# Single mutations in a minibinder against a Streptomyces anti-sigma factor antagonist

The target is an anti-sigma factor antagonist from an unclassified Streptomyces, possibly one domain of the full protein: MAKKETKGTDQAVQAGLLSVVTTVDAGIRVVSPTGEIDQQTSEPLRQALDATAPPGPRVVADMSGVSFMDSTGINILIAAHRDLAEAGGWLRLAAPTGPVLHTIRLVGIDTVIDCHDTLRQALNT

The starting design is a helical minibinder of 76 residues: MNIKEIIKKFGPDHPEEFEYFFYRYLEKAKEAGLDVDEEEFAEVMLQLYIRSSLEEFTEAFILILELLEEKAKKNN

Folding the sequences together gives this model.
């Protein structure tokens, strides 16, 4: 008998998890990924940052729950920045911490994408 | 750890390309007015390298260099 009901086994072979929550604050999309951003986990983040998604192209990505991001994460943020700007909006980053903040600063993402220490600061700018 | 120590210890598959992007970044960052700690950047770059495919890593660094060029233009 092989009841393939044990989904836990599938998770044992997967690397990293990412959940993405989207809320709206005064017409601004607040996209809040939690976990690790890599090629396997990135699709929900890519979709949440889509420049055509409601309510419009003004987006804050709350990075406070992101524990790691690789080159895929860098590519996603840069692409979203360019797409949102072309749509007449913007992308701002909020509250990156730990190795993610270190990467953002040393790579230079914060020189072209506004980055704020807190979510509230990113929303009130 | 400096770039030579990292290459020797961790042995990236393509050490010449790794080193090229490292020095290219430092040059462009300086032109864009960033004060970059070379050892900190080398460690970040290593983390990106070991956790990404070569294609994703290369694509990201090309985009990073483009960002630094945009920064240099906006500062002037």
């Amino acid at each position: 008998m092989a009841k393939k009901e044990t989904k836990g086994t599938d998770q044992a072979v997967q690397a990293g998890l990412l959940s993405v929550v989207t809320t709206v604050d005064a017409g601004i999309r607040v996209v809040s990924p939690t976990g690790e951003i890599d090629q396997q986990t990135s699709e929900p983040l890519r979709q949440a940052l889509d420049a055509t998604a409601p309510p419009g192209p003004r987006v804050v990505a709350d990075m406070s729950g992101v524990s790691f991001m690789d080159s895929t994460g860098i590519n996603i943020l840069i692409a979203a920045h360019r797409d949102l700007a072309e749509a007449g909006g913007w992308l701002r980053l909020a509250a990156p911490t730990g190795p993610v903040l270190h990467t953002i600063r040393l790579v230079g993402i914060d020189t072209v994408i506004d980055c704020h220490d807190t979510l509230r600061q990113a929303l009130n700018t | 750890m400096n770039i030579k120590e990292i290459i020797k210890k961790f042995g990236p598959d393509h050490p010449e390309e790794f080193e090229y992007f490292f020095y290219r970044y430092l040059e462009k960052a300086k032109e864009a007015g960033l004060d970059v700690d070379e050892e900190e950047f080398a460690e970040v770059m290593l983390q990106l390298y070991i956790r990404s495919s070569l294609e994703e890593f290369t694509e990201a660094f090309i985009l990073i260099l483009e960002l630094l060029e945009e920064k240099a233009k906006k500062n002037n």

The site is mostly helical. The target's I74, I78, L106, V107 and V112 offer hydrophobic surface, with polar residues such as Q39, D70, S71 and R82 nearby. At the start, the binder's helix 3 lays V44 and L48 against this surface, and helix 4 contributes A60, L63, I64 and L67. S52, in the loop between them, hydrogen-bonds to the target's S71. The binder's Y25, on helix 2, hydrogen-bonds to the backbone of the target's L106, and its E66 forms a salt bridge with the target's R82.

All structures and binding outcomes here are computed, and none has been measured. Each design adds one binder mutation to the running best, which is initially the starting design.

## 1. E59V

The binder's E59, on helix 4, only grazes the target's N75. With valine there, predicted binding is about the same, and the starting design stands. V59 touches N75 just as lightly, which suggests that the charge contributes little and that a short nonpolar side chain adds nothing in its place.

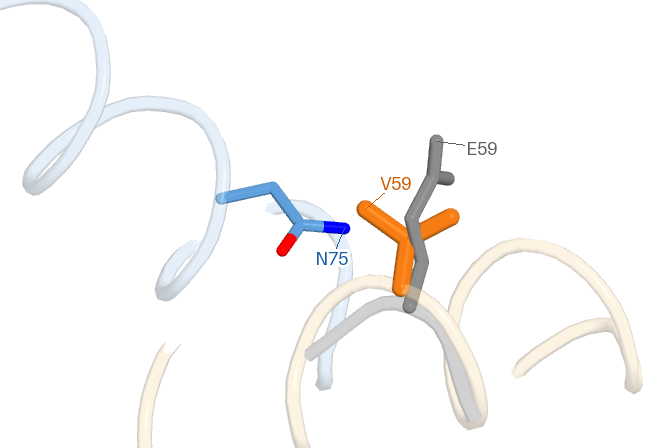
E59V beside the target's N75, with the old side chain gray, the new one orange and target residues blue. Throughout, dashed lines are the polar contacts of just the one model drawn; the discussion ignores those that don't recur across predictions.

## 2. L34I

L34 lies in a binder loop and rests against the target's T111. The isoleucine design scores level with the running best and is not kept. I34 makes the same contact, so the branching of the side chain seems to matter little here.

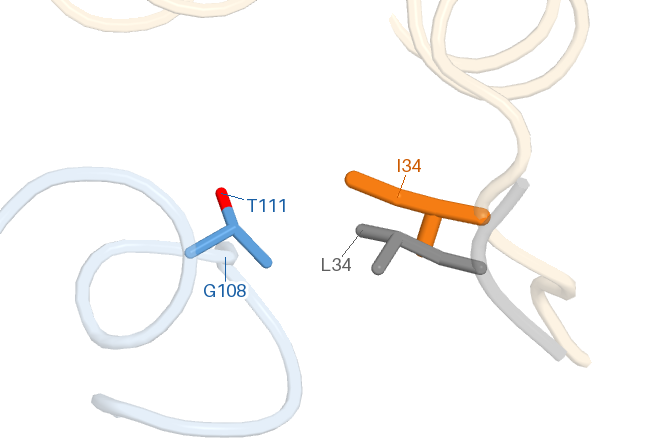
L34I with the target's G108 and T111.

## 3. E40D

On the binder's helix 3, E40 brushes the target's H102 and L106. Shortening it to aspartate leaves the prediction essentially unchanged, and glutamate stays. D40 still skims L106 but no longer reaches H102, a contact probably too faint to be missed.

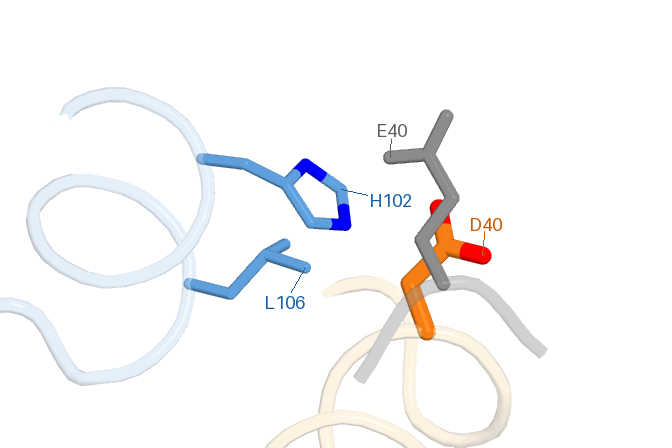
E40D with the target's H102 and L106.

## 4. E59L

Leucine now replaces the binder's E59, with its marginal contact to the target's N75. The result is a better predicted binder and becomes the running best. L59 sits firmly against N75. Leucine reaches further than valine and lacks the charge that makes glutamate costly to bury, which may explain why it alone of the three settles there.

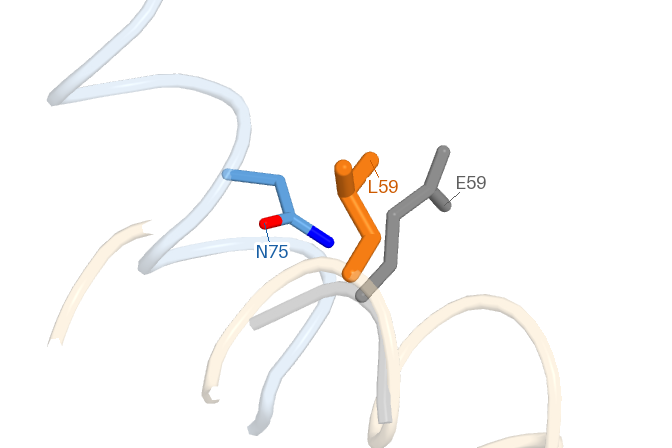
E59L beside the target's N75.

## 5. F57H

The binder's F57, on helix 4, has only a glancing contact with the target's S71. Histidine brings a large predicted loss and is discarded. The model cannot place this design on the target with confidence, so its contacts offer no explanation. Phenylalanine may support the binder's own fold in a way that a smaller, polar ring cannot.

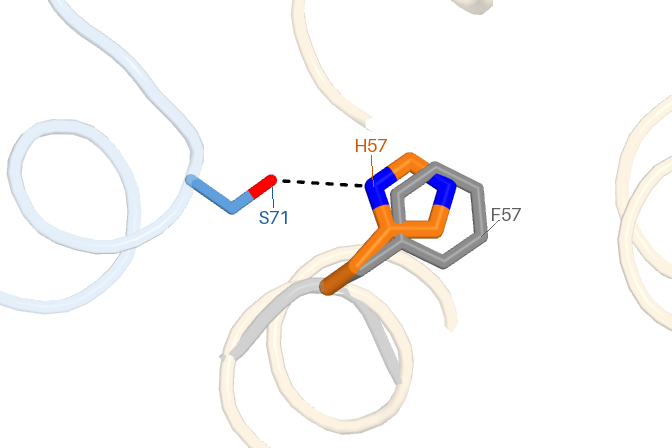
F57H near the target's S71.

## 6. F41V

F41, on the binder's helix 3, has no consistent contact with the target at this stage. The valine design is about as likely to bind, by the model, and phenylalanine is retained. V41 does lean on the target's L106, but that contact is either minor or offset by the loss of the ring's bulk.

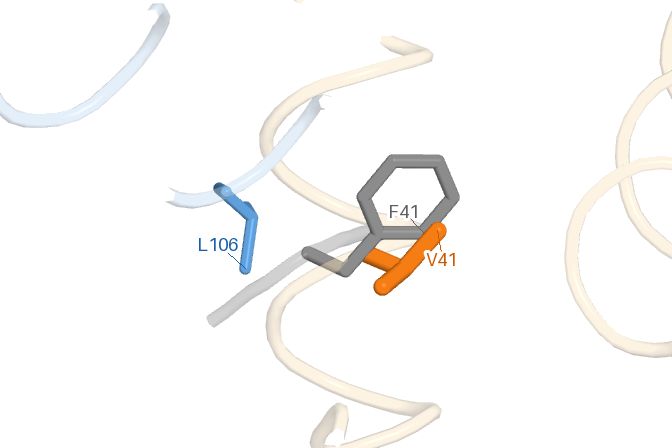
F41V beside the target's L106.

## 7. S53P

S53, in the binder's loop just before helix 4, lightly touches the target's Q39. Proline yields a large predicted gain and joins E59L in the running best. P53 lies against Q39, while the binder's S52 gains close contact with the target's D70 and S71, and its L48 with T103. Proline restricts the backbone and is often favorable at the start of a helix, so it plausibly holds the loop in a shape that fits the target.

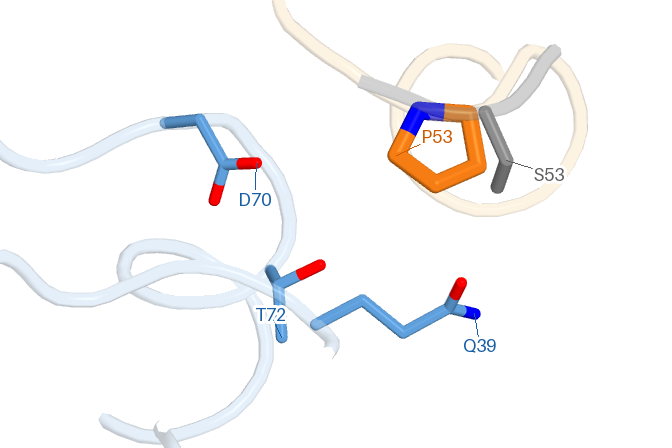
S53P with the target's Q39, D70 and T72.

## 8. F61M

The binder's F61, on helix 4, just reaches the target's V107. The methionine design scores above the running best and replaces it. M61 itself makes no steady contact with the target. Elsewhere, the binder's E40 settles against the target's H102, while L48 loses T103 and E56 loses packing against S71 and T72. These changes do not readily explain the gain, though a flexible side chain might let the helices seat differently.

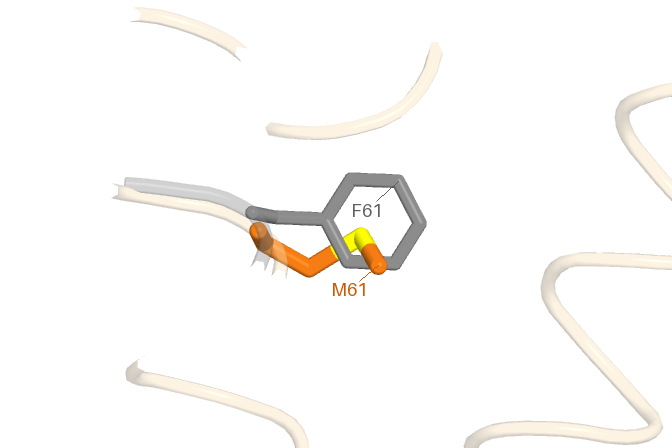
F61M, with the old binder laid onto the new pose and no target residue close enough to draw.

## 9. P53N

The binder's P53, which rests on the target's Q39, is changed to asparagine. This is a poorer predicted binder, so proline stays. N53 hydrogen-bonds to Q39, but the binder's V44 loses the target's T103. Both serine and asparagine fall short of proline, suggesting that a constrained loop is worth more here than a polar partner for Q39.

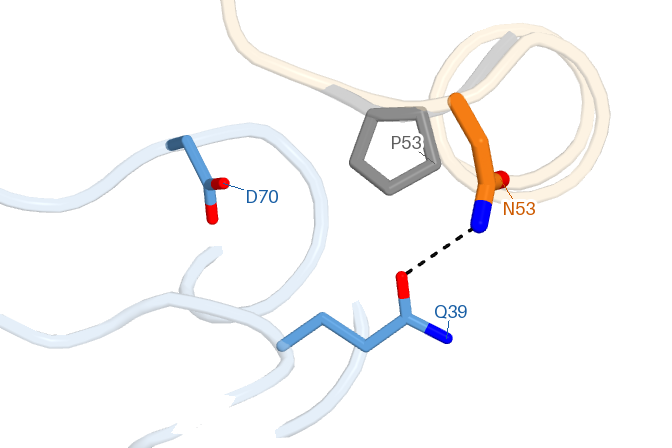
P53N with the target's Q39 and D70.

## 10. L54Y

L54, at the beginning of the binder's helix 4, makes no lasting contact with the target. Tyrosine produces no clear predicted change and is not adopted. Y54 finds no partner either, and the binder's E40 slips off the target's H102. The extra bulk apparently has nothing to engage.

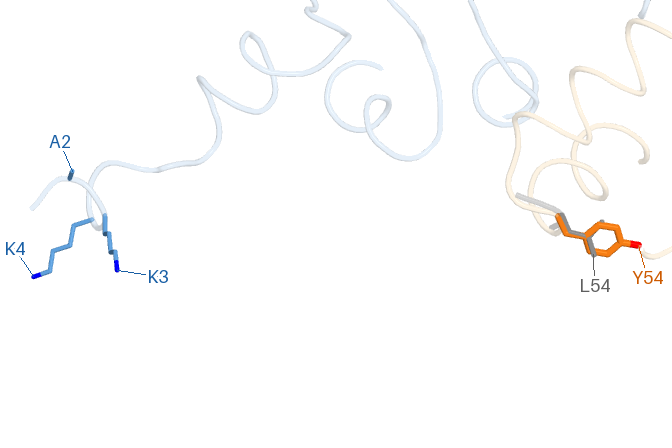
L54Y near the target's A2, K3 and K4.

## 11. S52Y

The binder's loop residue S52 sits against the target's D70 and hydrogen-bonds to both the backbone and side chain of S71. With tyrosine, the design is far less likely to bind, by the model, and is dropped. No reliable pose emerges. Serine's hydroxyl lies close to its own backbone, whereas tyrosine's sits beyond a large ring, which probably can neither fit this space nor reproduce the bonds.

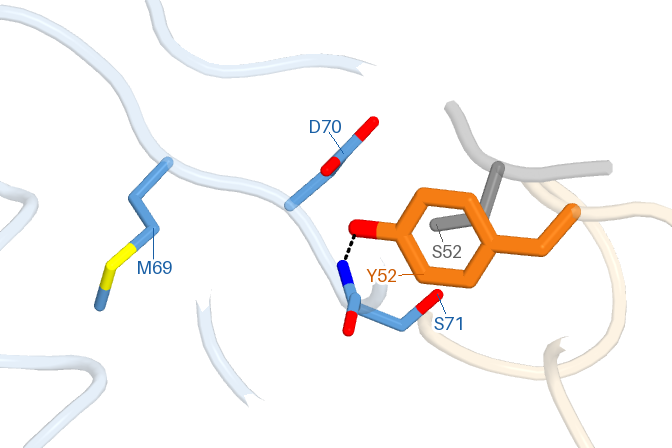
S52Y with the target's M69, D70 and S71.

## 12. L34F

Phenylalanine replaces the binder's L34, the loop residue touching the target's T111. The design scores about even with the running best, which keeps leucine. F34 spreads over the target's L106, G108 and T111, and the binder's F41 gains V107, although E40 loses H102. With leucine, isoleucine and phenylalanine all comparable, this position seems tolerant, and broader contact does not guarantee a predicted gain.

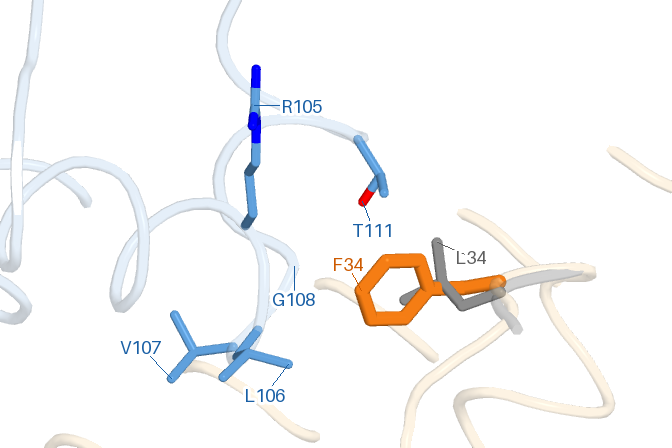
L34F with the target's R105, L106, V107, G108 and T111.

## 13. P15A

P15, on the binder's helix 2, has no regular contact with the target. Alanine gives a predicted gain and is carried forward with E59L/S53P/F61M. A15 does not engage the target either, but other contacts change. The binder's F41 meets the target's V107, E56 regains T72, and E70 hydrogen-bonds to H81. Meanwhile the binder's Y25 loses V107, and A60 loses S71 and I74. The effect appears indirect, perhaps through a freer backbone in helix 2, and no single contact can be credited.

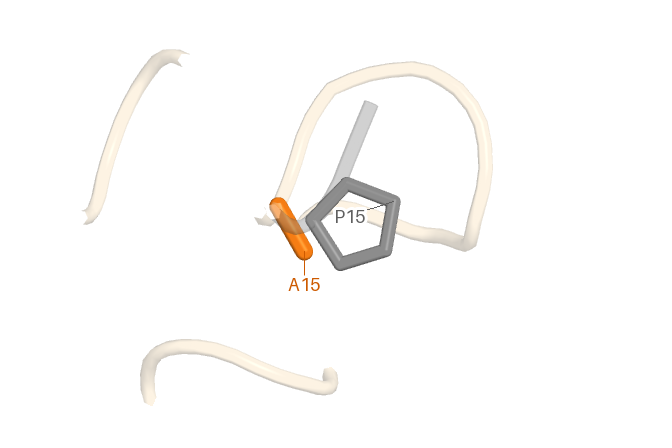
P15A, with no target residue close enough to draw.

## 14. E56F

In the running best, the binder's E56, on helix 4, lies against the target's T72 and hydrogen-bonds to N75 through both side chain and backbone. The phenylalanine design scores far below it and is set aside. Its position on the target is uncertain. A ring cannot replace the carboxylate's hydrogen bonding and may also crowd this polar patch.

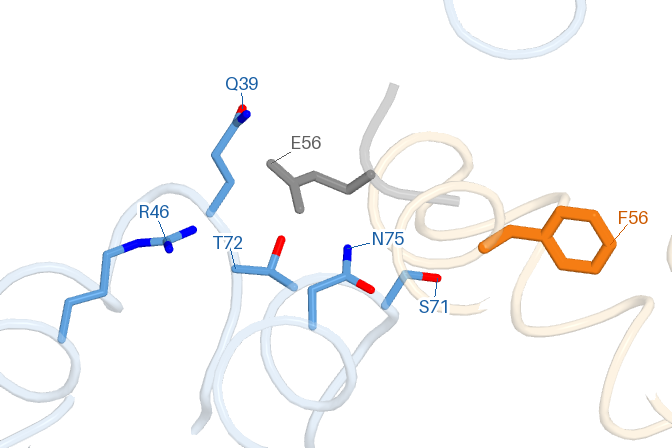
E56F laid onto the earlier design's pose, with the target's Q39, R46, S71, T72 and N75.

## 15. Y25N

From helix 2, the binder's Y25 hydrogen-bonds to the backbone of the target's L106. Asparagine makes a much poorer predicted binder, and tyrosine remains. N25 has no steady target contact. The binder's F41, L63 and L67 lose the target's V107, N75 and I109 respectively, and new contacts from E56 and A60 around S71 and I74 do not compensate. Asparagine can form hydrogen bonds but is probably too short to make this one.

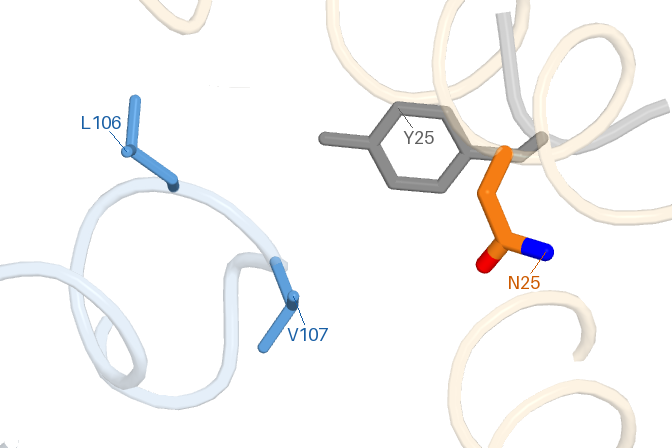
Y25N with the target's L106 and V107.

## 16. E55D

The binder's E55, early in helix 4, holds no steady contact with the target. Aspartate causes a large predicted loss and is not kept. D55 also lacks a target partner. The binder's L67 loses the target's I109 and E70 loses its bond to H81, while Y25 and A60 recover their earlier packing. Aspartate favors helices less than glutamate and may disturb helix 4, but the contacts do not account for so large an effect.

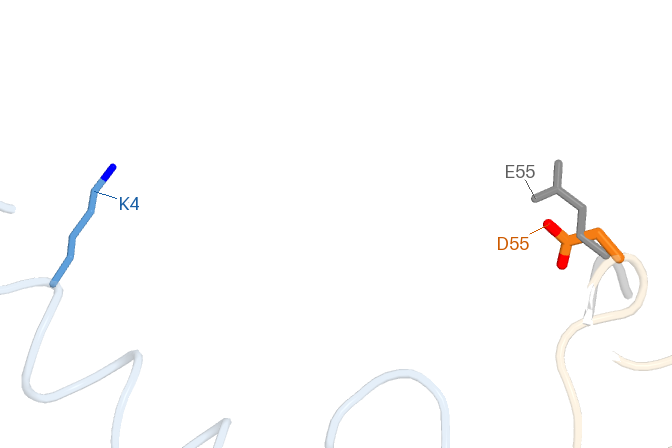
E55D near the target's K4.

## 17. A29Q

A29, on the binder's helix 2, does not consistently touch the target. The glutamine design is much less likely to bind, by the model, so alanine stays. Q29 hydrogen-bonds to the backbone of the target's L106, while the binder's Y25 switches from there to the backbone of V107. The binder's F41 loses V107 and S52 loses D70, although V44 gains H102 and L48 gains T103. The longer side chain seems to displace Y25 and unsettle the surrounding fit.

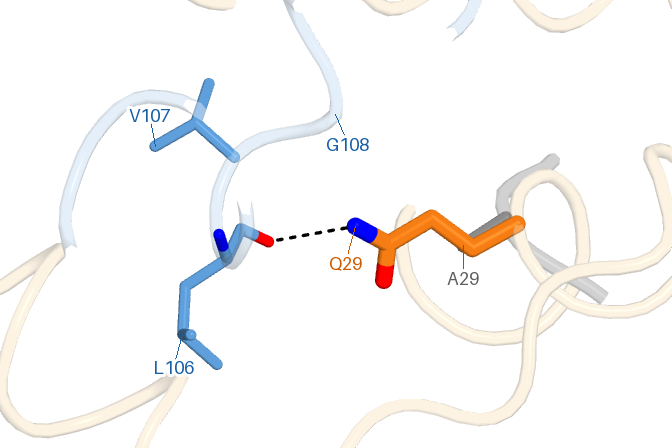
A29Q with the target's L106, V107 and G108.

## 18. F41T

The binder's F41, which now covers the target's L106 and V107, is replaced by threonine. The design scores far below the running best and is discarded. T41 only skims L106, and the pose shifts. The binder's L63, L67 and E70 lose the target's N75, I109 and H81, despite new contacts from Y25, L48 and E56. The similarly sized valine was tolerated, so threonine's polarity may be the problem. However, valine was tried before F41 engaged the target, and size may matter now too.

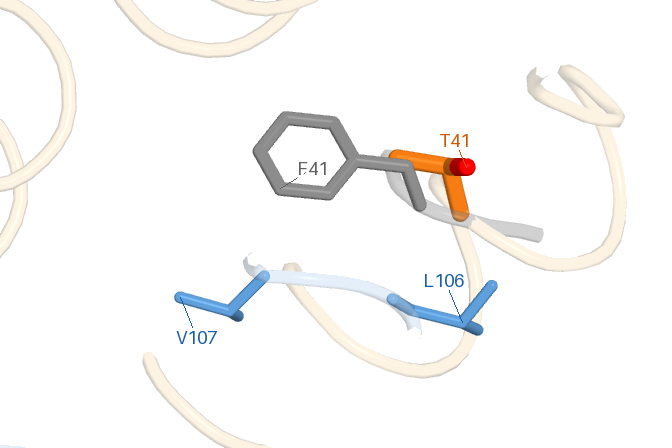
F41T with the target's L106 and V107.

## What this target wants from a binder

The best design overall is design 13, carrying P15A/S53P/E59L/F61M. It is a far better predicted binder than the start, with a confidently modelled interface: MNIKEIIKKFGPDHAEEFEYFFYRYLEKAKEAGLDVDEEEFAEVMLQLYIRSPLEEFTLAMILILELLEEKAKKNN

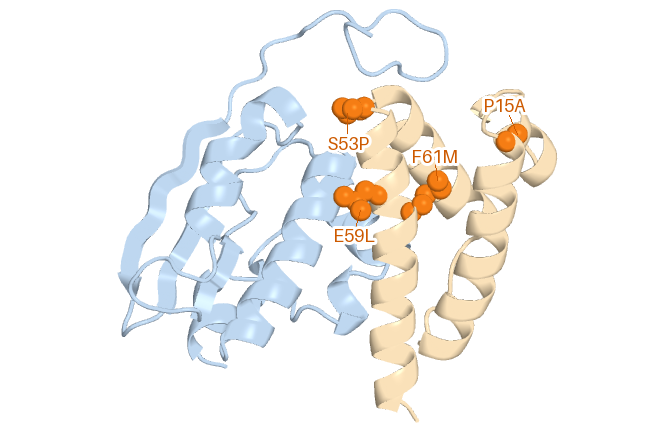
The final complex, with the target pale blue, the binder pale orange and the side chains that differ from the start as orange spheres.

The predictions favor hydrophobic side chains over the target's nonpolar surface. The binder's F41, V44 and I64 cover the target's T103, L106 and V107, while its L48, L63 and L67 cover I74, I78, I109 and V112. At the edge, the binder's E66 and E70 pair with the target's R82 and H81. Of these binder positions only 41 was varied, so the others' roles are inferred from the structure.

The polar contacts appear to need side chains of the right reach: tyrosine at binder position 25 for the target's L106 backbone, a small serine at 52 for S71, and glutamate at 56 for N75. Proline at 53 and leucine at 59 are favored against the target's Q39 and N75. Methionine at 61 and alanine at 15 seem to help indirectly, while positions 34, 40 and 54 tolerate the substitutions tried.

The predictions argue against aromatic rings at binder positions 52 and 56, a short side chain at 25, a long one at 29, and small polar replacements for F41 or F57. They also disfavor aspartate at 55, although it makes no steady contact with the target. A new hydrogen bond, as from N53 or Q29, does not appear to be worth disturbing the fit around it.